# Nanobody mutations at a histidine-rich surface of a DUF4399 protein

The nanobody in this study covers a patch of strands and loops on a DUF4399 domain-containing protein from Betaproteobacteria. The strands present histidines, a tyrosine and an isoleucine. Beside them, one loop carries two acidic residues and a proline, and another carries a histidine flanked by serines, followed by a leucine.

Target sequence: MNRTGKGIYGMLLAALCALPLGSYAAGGASIEILSPKEGEIWTAGAHVVKYQVHPSPNGNHLHVYVDQQDEPIISHQMSHCPCSEQLPDLGPGTHRVTIKEATASHSLTGVESSVSFTVK

Starting nanobody sequence: QLQLVESGGGLVQAGGSLRLSCTASGSTFLMGWFRQGPGKEREFVASIFVRSGSTYYADSVKGRFTISRDNAKNTLYLQMNSLKSEDTAVYYCAADTGPEYSPESWHWGKGTRVTVSS

A model of the two together, with the target as the first chain:
């Protein structure tokens, strides 16, 4: 198991500005979660996650994880972004949504983004 | 080592139907079908999450193919209807044994050939 649960080299979060330019520009691929913002407060009800994607060359679709679920929502909405994906109804409390890029064979590319927020 | 054994391939006329089977020797998390046509790259066809039963399809097969699974037999199926010549390919069963979604966790069968004649 070689997951980098240390916050994807979280040892470098405080030094994100010091990241090598080449590694940060890793082929230009990225996912940016536009809504919710980190720490945002949502009311109960139906919500979407909104995001921007710059796909990697072999990116095919997205895995959208809610909290610690291991079966993601599969989304093919990754072109002509900003894009959105419907979330299930969430109970009160703190939640985390993670979006990961996957290849056509469901292998993860390593491009990802996540956000934590609270539902009241 | 997980073993995946496909069967059910054969020759069928366009417009016909065929059902593929794949028996797994152990636990799986995600199973699917891929295919490789003459001179083409292997491509995704359909997948199913074992626990939830959620299914996903390539656009080219939506409405014509149905993926399903018999949990008691540990067997994956692909019902292929309204077959077209472009469906001619070797069909591979594939499975991921856990939620790692990595090339190393995928296992592949040896494939079963489907030929669709006009």
């Amino acid at each position: 198991m070689n997951r980098t649960g240390k916050g994807i080299y979280g040892m470098l979060l405080a030094a994100l500005c010091a990241l090598p330019l080449g590694s940060y520009a890793a082929g230009g691929a990225s996912i940016e979660i536009l809504s919710p913002k980190e720490g945002e407060i949502w009311t109960a009800g139906a919500h979407v996650v909104k995001y921007q994607v710059h796909p990697s060359p072999n990116g095919n679709h997205l895995h959208v994880y809610v909290d610690q679920q291991d079966e993601p929502i599969i989304s093919h909405q990754m072109s002509h972004c900003p894009c959105s994906e419907q979330l299930p109804d969430l109970g009160p409390g703190t939640h985390r949504v993670t979006i990961k890029e996957a290849t056509a064979s469901h292998s993860l590319t390593g491009v990802e983004s996540s956000v934590s927020f609270t539902v009241k | 080592q997980l073993q995946l054994v496909e069967s059910g391939g054969g020759l069928v006329q366009a417009g016909g139907s065929l059902r593929l089977s794949c028996t797994a020797s152990g636990s799986t998390f995600l199973m699917g079908w891929f295919r490789q046509g003459p001179g083409k790259e292997r491509e995704f066809v359909a997948s199913i999450f074992v626990r939830s039963g959620s299914t996903y399809y390539a656009d080219s097969v939506k409405g014509r193919f149905t993926i399903s699974r018999d949990n008691a037999k540990n067997t994956l199926y692909l019902q292929m209807n309204s077959l077209k010549s472009e469906d001619t390919a070797v069909y591979y069963c594939a499975a991921d044994t856990g939620p790692e979604y990595s090339p190393e966790s995928w296992h592949w069968g040896k494939g079963t050939r489907v030929t669709v004649s006009s």

All structures and changes in binding described here are predicted by computer, not measured at the bench. Each mutant is made from the best design so far and compared with it. The starting design has no reliably predicted position on the target.

## Mutant 1: Tyr101 to Phe

Changing binder Tyr101 to Phe is favored by the calculation, and the mutation is carried forward. The nanobody now takes a defined position, with Phe101 nestled among target His63, Pro72, His106 and Leu108 and its backbone hydrogen bonded to that of Leu108. Only a hydroxyl has been removed, which suggests that this pocket prefers a ring with a nonpolar tip.

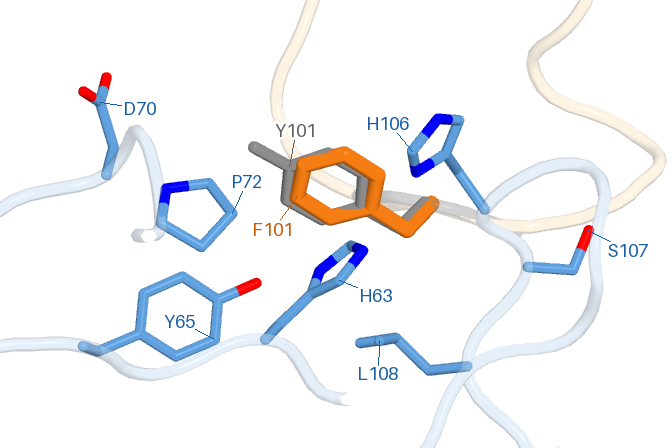
Binder Tyr101 to Phe, with the old side chain in gray, the new one in orange, and target residues including His63, Pro72, His106 and Leu108 in blue. Only one of the repeated predictions is pictured each time, with dashes for its possible hydrogen bonds; the text follows the consensus of the predictions, so the two can differ.

## Mutant 2: Ser47 to Pro

The binder mutation Ser47 to Pro comes out behind in the prediction. Ser47 hydrogen bonds to target His106, whereas the mutant cannot be placed with confidence. Proline lacks the hydroxyl and also constrains the backbone, and either change could be responsible.

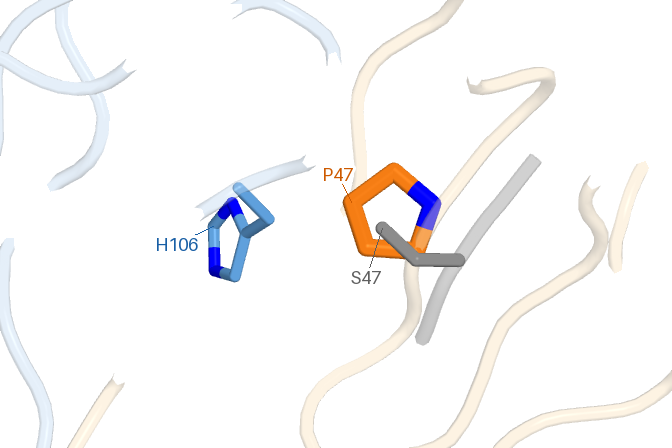
Binder Ser47 to Pro, beside target His106.

## Mutant 3: Phe101 to Gly

Mutating binder Phe101 to Gly is strongly disfavored by the calculation. The ring that lay against target His63, Pro72, His106 and Leu108 is gone, and no dependable binding arrangement emerges. That ring probably anchors the nanobody.

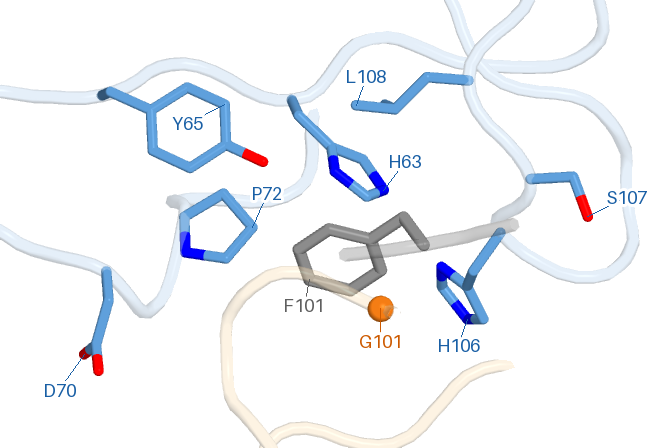
Binder Phe101 to Gly, overlaid on the earlier design's pose, near target His63, Pro72, His106 and Leu108.

## Mutant 4: Phe49 to Asn

With binder Phe49 changed to Asn, the design falls far behind in the prediction. Phe49 rests on target Glu71, Pro72 and Ile74, and without it the nanobody's placement becomes uncertain. A small polar amide is presumably a poor partner for the hydrocarbon surfaces of proline and isoleucine.

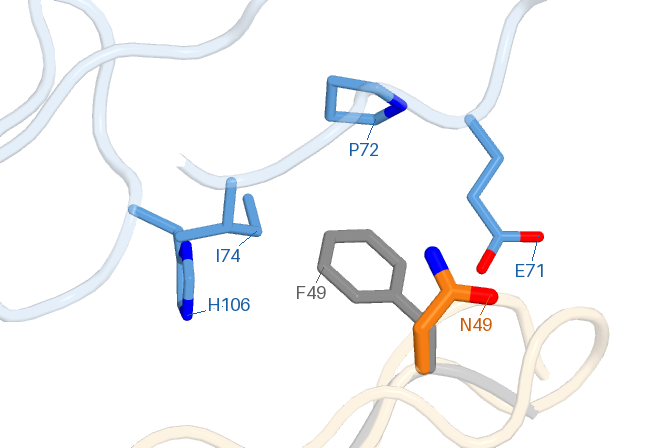
Binder Phe49 to Asn, overlaid on the earlier design's pose, near target Glu71, Pro72 and Ile74.

## Mutant 5: Leu30 to Asn

Binder Leu30 to Asn comes out about level in the prediction, so leucine stays. Leu30 lies against target His106, which Asn30 only grazes, while binder Trp106 gains a hydrogen bond to the backbone of target Ser105. Either the leucine contact matters little or the new bond offsets its loss.

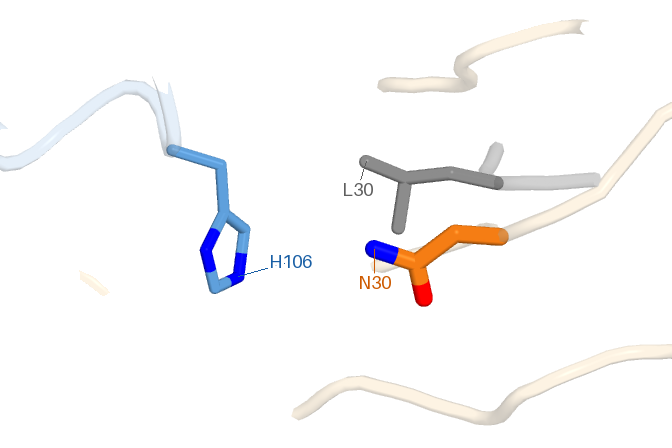
Binder Leu30 to Asn, beside target His106.

## Mutant 6: Phe101 to Ile

The calculation disfavors binder Phe101 to Ile. The defined fit against target His63, Pro72, His106 and Leu108 gives way to an uncertain placement. Hydrophobicity alone seems insufficient here, perhaps because a short, branched side chain cannot span the pocket as a flat ring does.

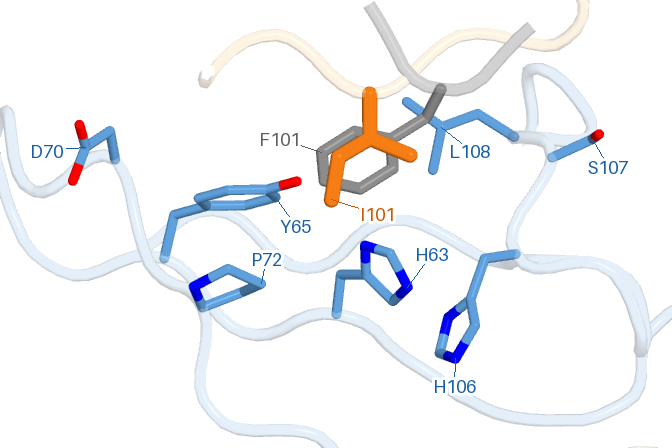
Binder Phe101 to Ile, with target His63, Pro72, His106 and Leu108.

## Mutant 7: Asp96 to Arg

Changing binder Asp96 to Arg puts the mutant far ahead in the prediction, making it the best design so far. Asp96 has no consistent target contact, but Arg96 hydrogen bonds to target Ser107 and the backbone of His106. Elsewhere, binder Phe44 now meets target His106, and binder Trp106 bonds to the backbone of target Ser105. Arginine's length and hydrogen bond donors plausibly let it engage a loop that aspartate cannot.

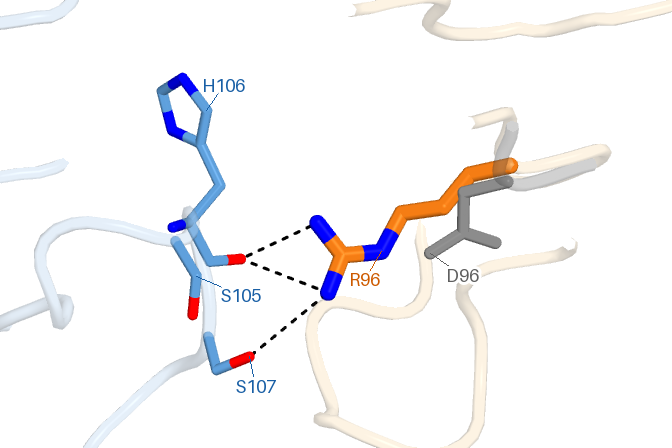
Binder Asp96 to Arg, with target Ser105, His106 and Ser107.

## Mutant 8: Tyr56 to Met

Binder Tyr56 to Met is favored by the calculation and joins Phe101 and Arg96 in the best design so far. Tyrosine contacts target Ile74, whereas methionine lies against target His61 and His76. Its flexible, sulfur-containing chain may fit these histidine rings more easily than a rigid aromatic group can.

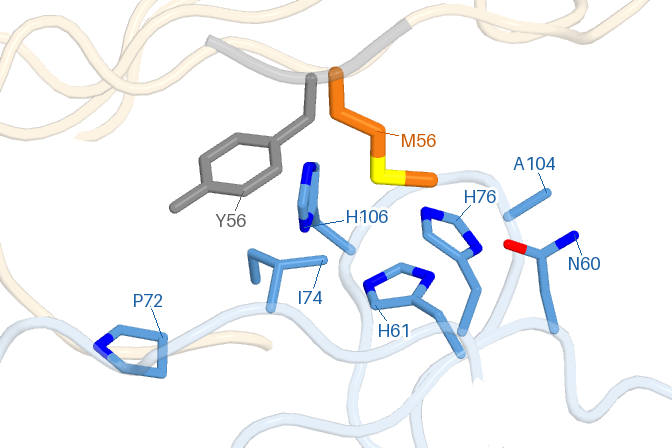
Binder Tyr56 to Met, with target residues including His61, Ile74 and His76.

## Mutant 9: Gly98 to Ser

Mutating binder Gly98 to Ser leaves the prediction essentially unchanged, and glycine is retained. Neither residue makes a lasting contact with the target, so the added hydroxyl apparently has little to contribute.

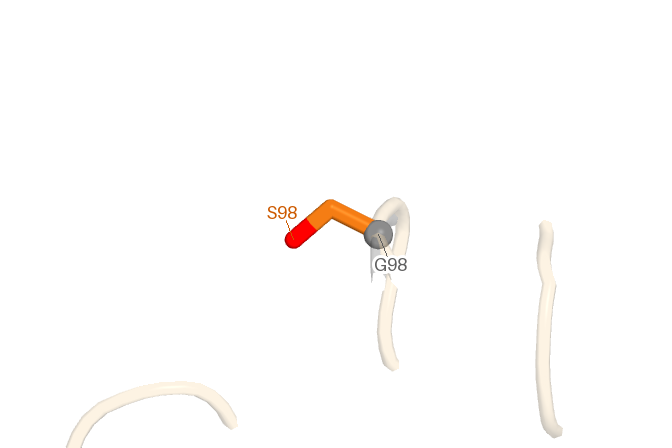
Binder Gly98 to Ser, with no target residue close enough to draw.

## Mutant 10: Phe101 to Gly

Binder Phe101 to Gly, now made alongside Arg96 and Met56, comes out far behind in the prediction. Of the ring's former target partners, glycine merely brushes Leu108, and the backbone bond to that residue is lost. Binder Ser52 gains a backbone hydrogen bond to target Glu71, but neither this nor the retained mutations appears to replace the ring.

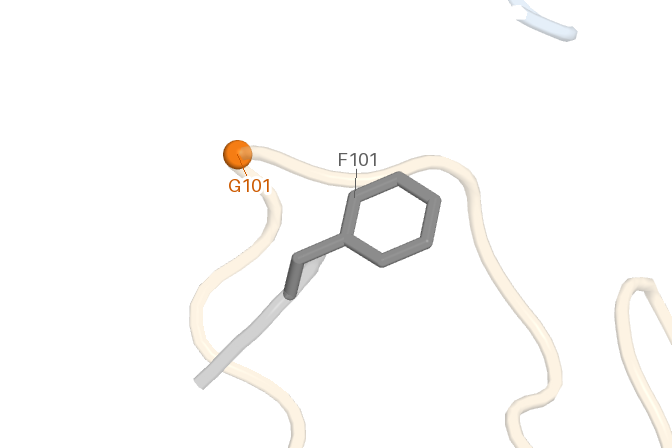
Binder Phe101 to Gly, with the old binder overlaid on the new pose and no target residue close enough to draw.

## Mutant 11: Pro99 to Tyr

The binder mutation Pro99 to Tyr is disfavored by the calculation. Both residues touch target Asp70, but the mutant loses the salt bridge from binder Arg51 to Asp70 and the packing of binder Arg96 against target His106. Proline's rigidity may hold the binder loop in a shape that supports these other contacts.

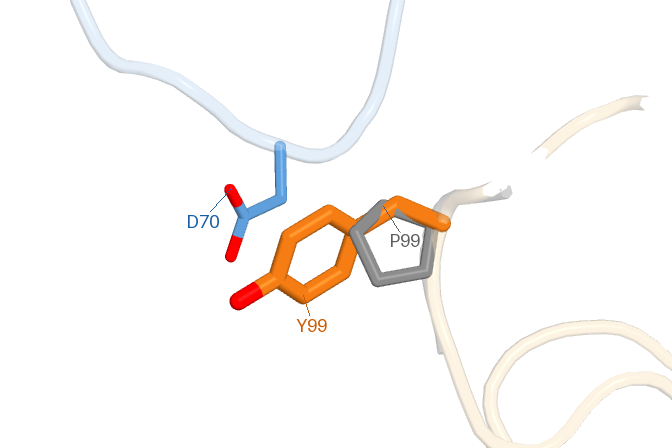
Binder Pro99 to Tyr, beside target Asp70.

## Mutant 12: Phe101 to Tyr

Changing binder Phe101 to Tyr leaves the design behind in the prediction. Tyrosine keeps the contacts with target His63 and Leu108, including the backbone bond, and adds a hydrogen bond to the backbone of target Asp70. However, it no longer lies against target Pro72 and His106. Satisfying the hydroxyl seems to cost more in ring packing than the bond returns.

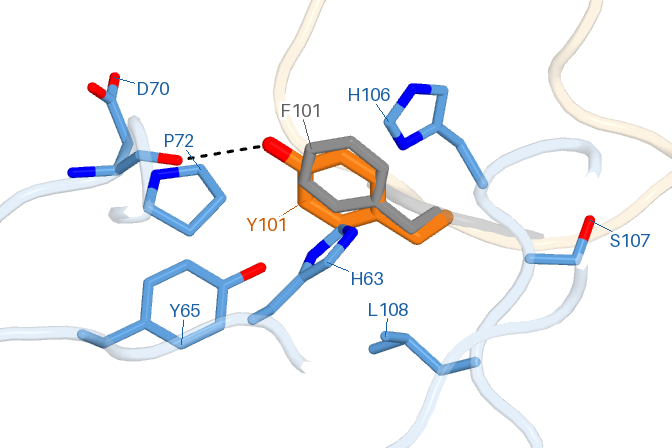
Binder Phe101 to Tyr, with target His63, Asp70, Pro72, His106 and Leu108.

## Mutant 13: Phe101 to Ser

The calculation heavily disfavors binder Phe101 to Ser. Serine preserves both the packing and the backbone bond with target Leu108 but loses target His63, Pro72 and His106, although binder Met56 now reaches that last residue. The backbone bond thus appears insufficient without a side chain that fills the pocket.

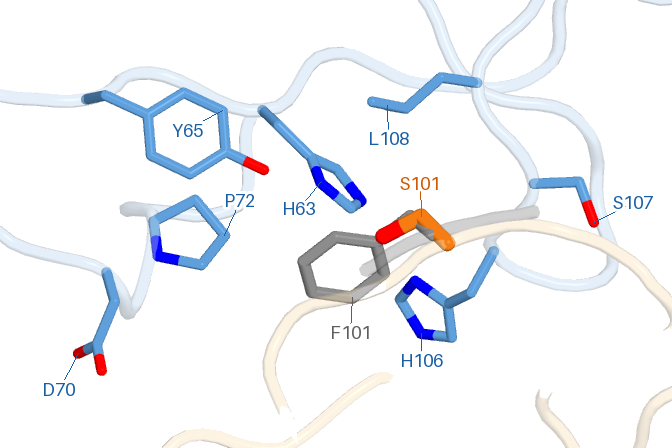
Binder Phe101 to Ser, with target His63, Pro72, His106 and Leu108.

## Mutant 14: Phe29 to His

Binder Phe29 to His comes out behind by a wide margin in the prediction. Both rings rest against target Asp70 and Glu71, and binder Arg96 even gains a hydrogen bond to the backbone of target Ser105. The contacts do not explain this result, though histidine's smaller, more polar ring may matter.

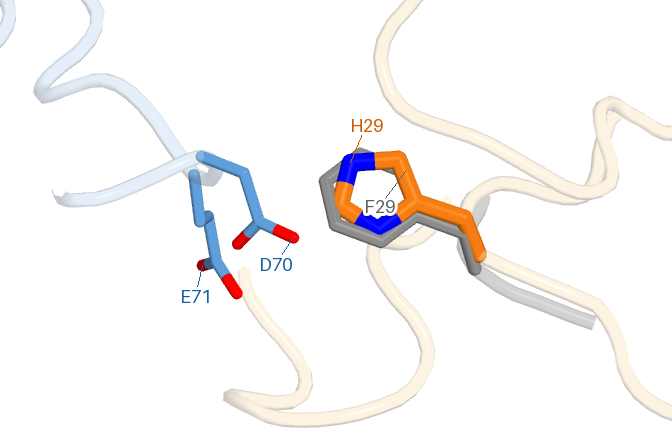
Binder Phe29 to His, beside target Asp70 and Glu71.

## Mutant 15: Phe49 to Tyr

Mutating binder Phe49 to Tyr is strongly disfavored by the calculation. The ring still meets target Glu71 and Pro72 but loses Ile74, while target His106 trades its contact with binder Leu30 for one with binder Met56. Together with the asparagine result, this suggests a snug site that accommodates polar groups poorly.

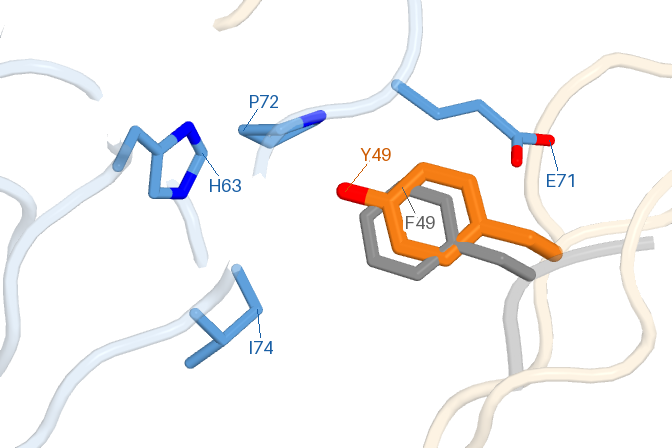
Binder Phe49 to Tyr, with target His63, Glu71, Pro72 and Ile74.

## Mutant 16: Arg51 to Lys

The calculation neither favors nor disfavors binder Arg51 to Lys, so arginine stays. The salt bridge to target Asp70 disappears, lysine only skims target Glu71, and binder Met56 gains contact with target His106. The salt bridge may be worth little, as is common when water competes for the charges.

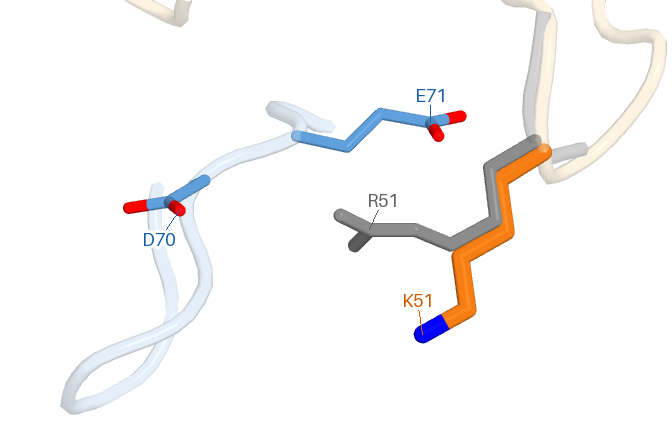
Binder Arg51 to Lys, beside target Asp70 and Glu71.

## Mutant 17: Arg96 to Asp

Binder Arg96 to Asp comes out roughly even in the prediction, and arginine is retained. Aspartate gives up all of arginine's contacts with target His106 and Ser107, while binder Phe49 and Met56 both pick up contact with His106. The opposite mutation brought a large predicted gain when binder position 56 was tyrosine, so Met56 may cushion the loss. A residue's value can depend on the sequence around it.

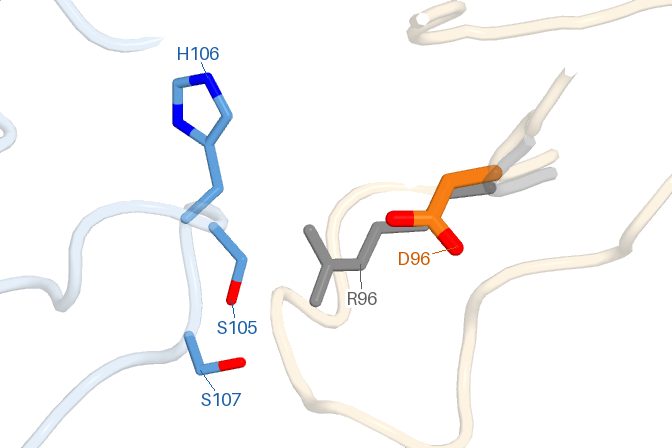
Binder Arg96 to Asp, with target Ser105, His106 and Ser107.

## Mutant 18: Phe49 to Asn

In the presence of Arg96 and Met56, binder Phe49 to Asn lands far behind in the prediction. Without the ring against target Glu71, Pro72 and Ile74, the nanobody again has no reliable placement. The contacts added since the earlier test apparently cannot compensate.

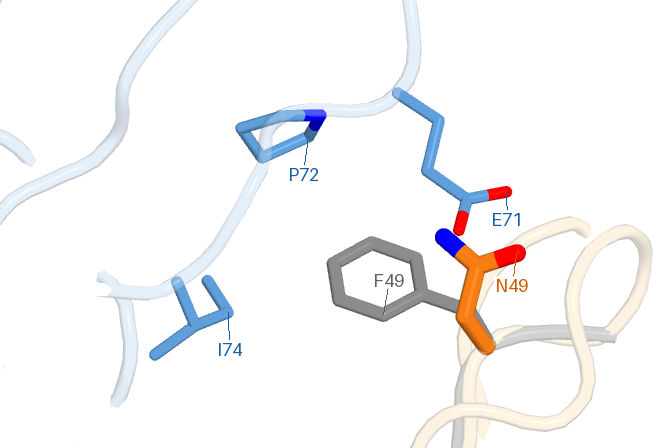
Binder Phe49 to Asn, overlaid on the earlier design's pose, with target Glu71, Pro72 and Ile74.

## Mutant 19: Phe29 to Met

Changing binder Phe29 to Met is sharply disfavored by the calculation. Methionine keeps contact with target Asp70 but not Glu71, and the wider interface shifts. Binder Arg51 and Ser52 gain backbone hydrogen bonds to target Glu71, and binder Phe49 reaches target His106. Meanwhile, the binder loses its Arg51 salt bridge, its Arg96 packing against target His106 and its Trp106 bond to target Ser105. Since histidine also fares poorly, this position seems to need a side chain that is both aromatic and nonpolar.

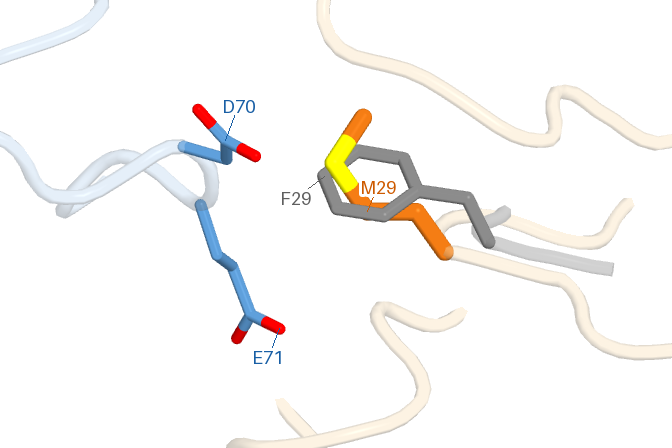
Binder Phe29 to Met, beside target Asp70 and Glu71.

## The resulting design

The best design overall is mutant 8, which combines Tyr101 to Phe, Asp96 to Arg and Tyr56 to Met. It comes out far ahead of the starting nanobody in the prediction, with a confidently modelled interface.

Final nanobody sequence: QLQLVESGGGLVQAGGSLRLSCTASGSTFLMGWFRQGPGKEREFVASIFVRSGSTMYADSVKGRFTISRDNAKNTLYLQMNSLKSEDTAVYYCAARTGPEFSPESWHWGKGTRVTVSS

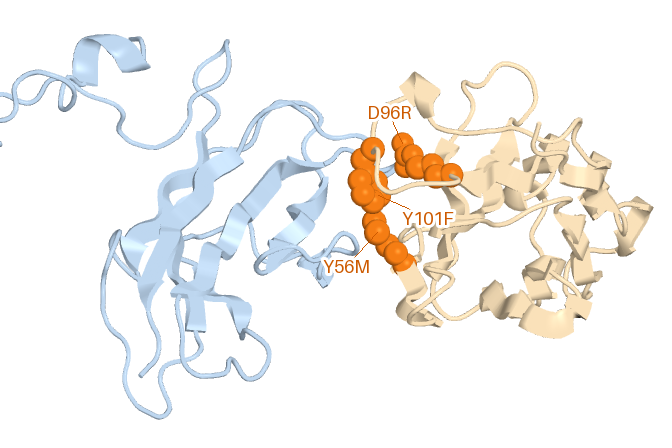
The final complex, with the target in pale blue, the binder in pale orange and the side chains that differ from the start as orange spheres.

## What this target wants from a binder

Above all, the predictions favor three phenylalanines on the binder. Phe101 fills the pocket formed by target His63, Pro72, His106 and Leu108, Phe49 covers target Glu71, Pro72 and Ile74, and Phe29 lies along target Asp70 and Glu71. Every alternative tested at these positions comes out behind.

Around this core, the calculation prefers a flexible methionine to tyrosine at binder position 56, against target His61 and His76. It also favors a long hydrogen bond donor, arginine, at binder position 96 to reach target His106 and Ser107, although that advantage fades once Met56 is present. Binder positions 30, 51 and 98 each tolerate the one substitution tested.

The predictions argue against shrinking the three rings or adding polar groups to them, even when a new hydrogen bond results. They also disfavor proline in place of binder Ser47 and tyrosine in place of binder Pro99. Although this target surface is rich in polar residues, its predicted binding appears to depend most on closely fitted, nonpolar aromatic rings.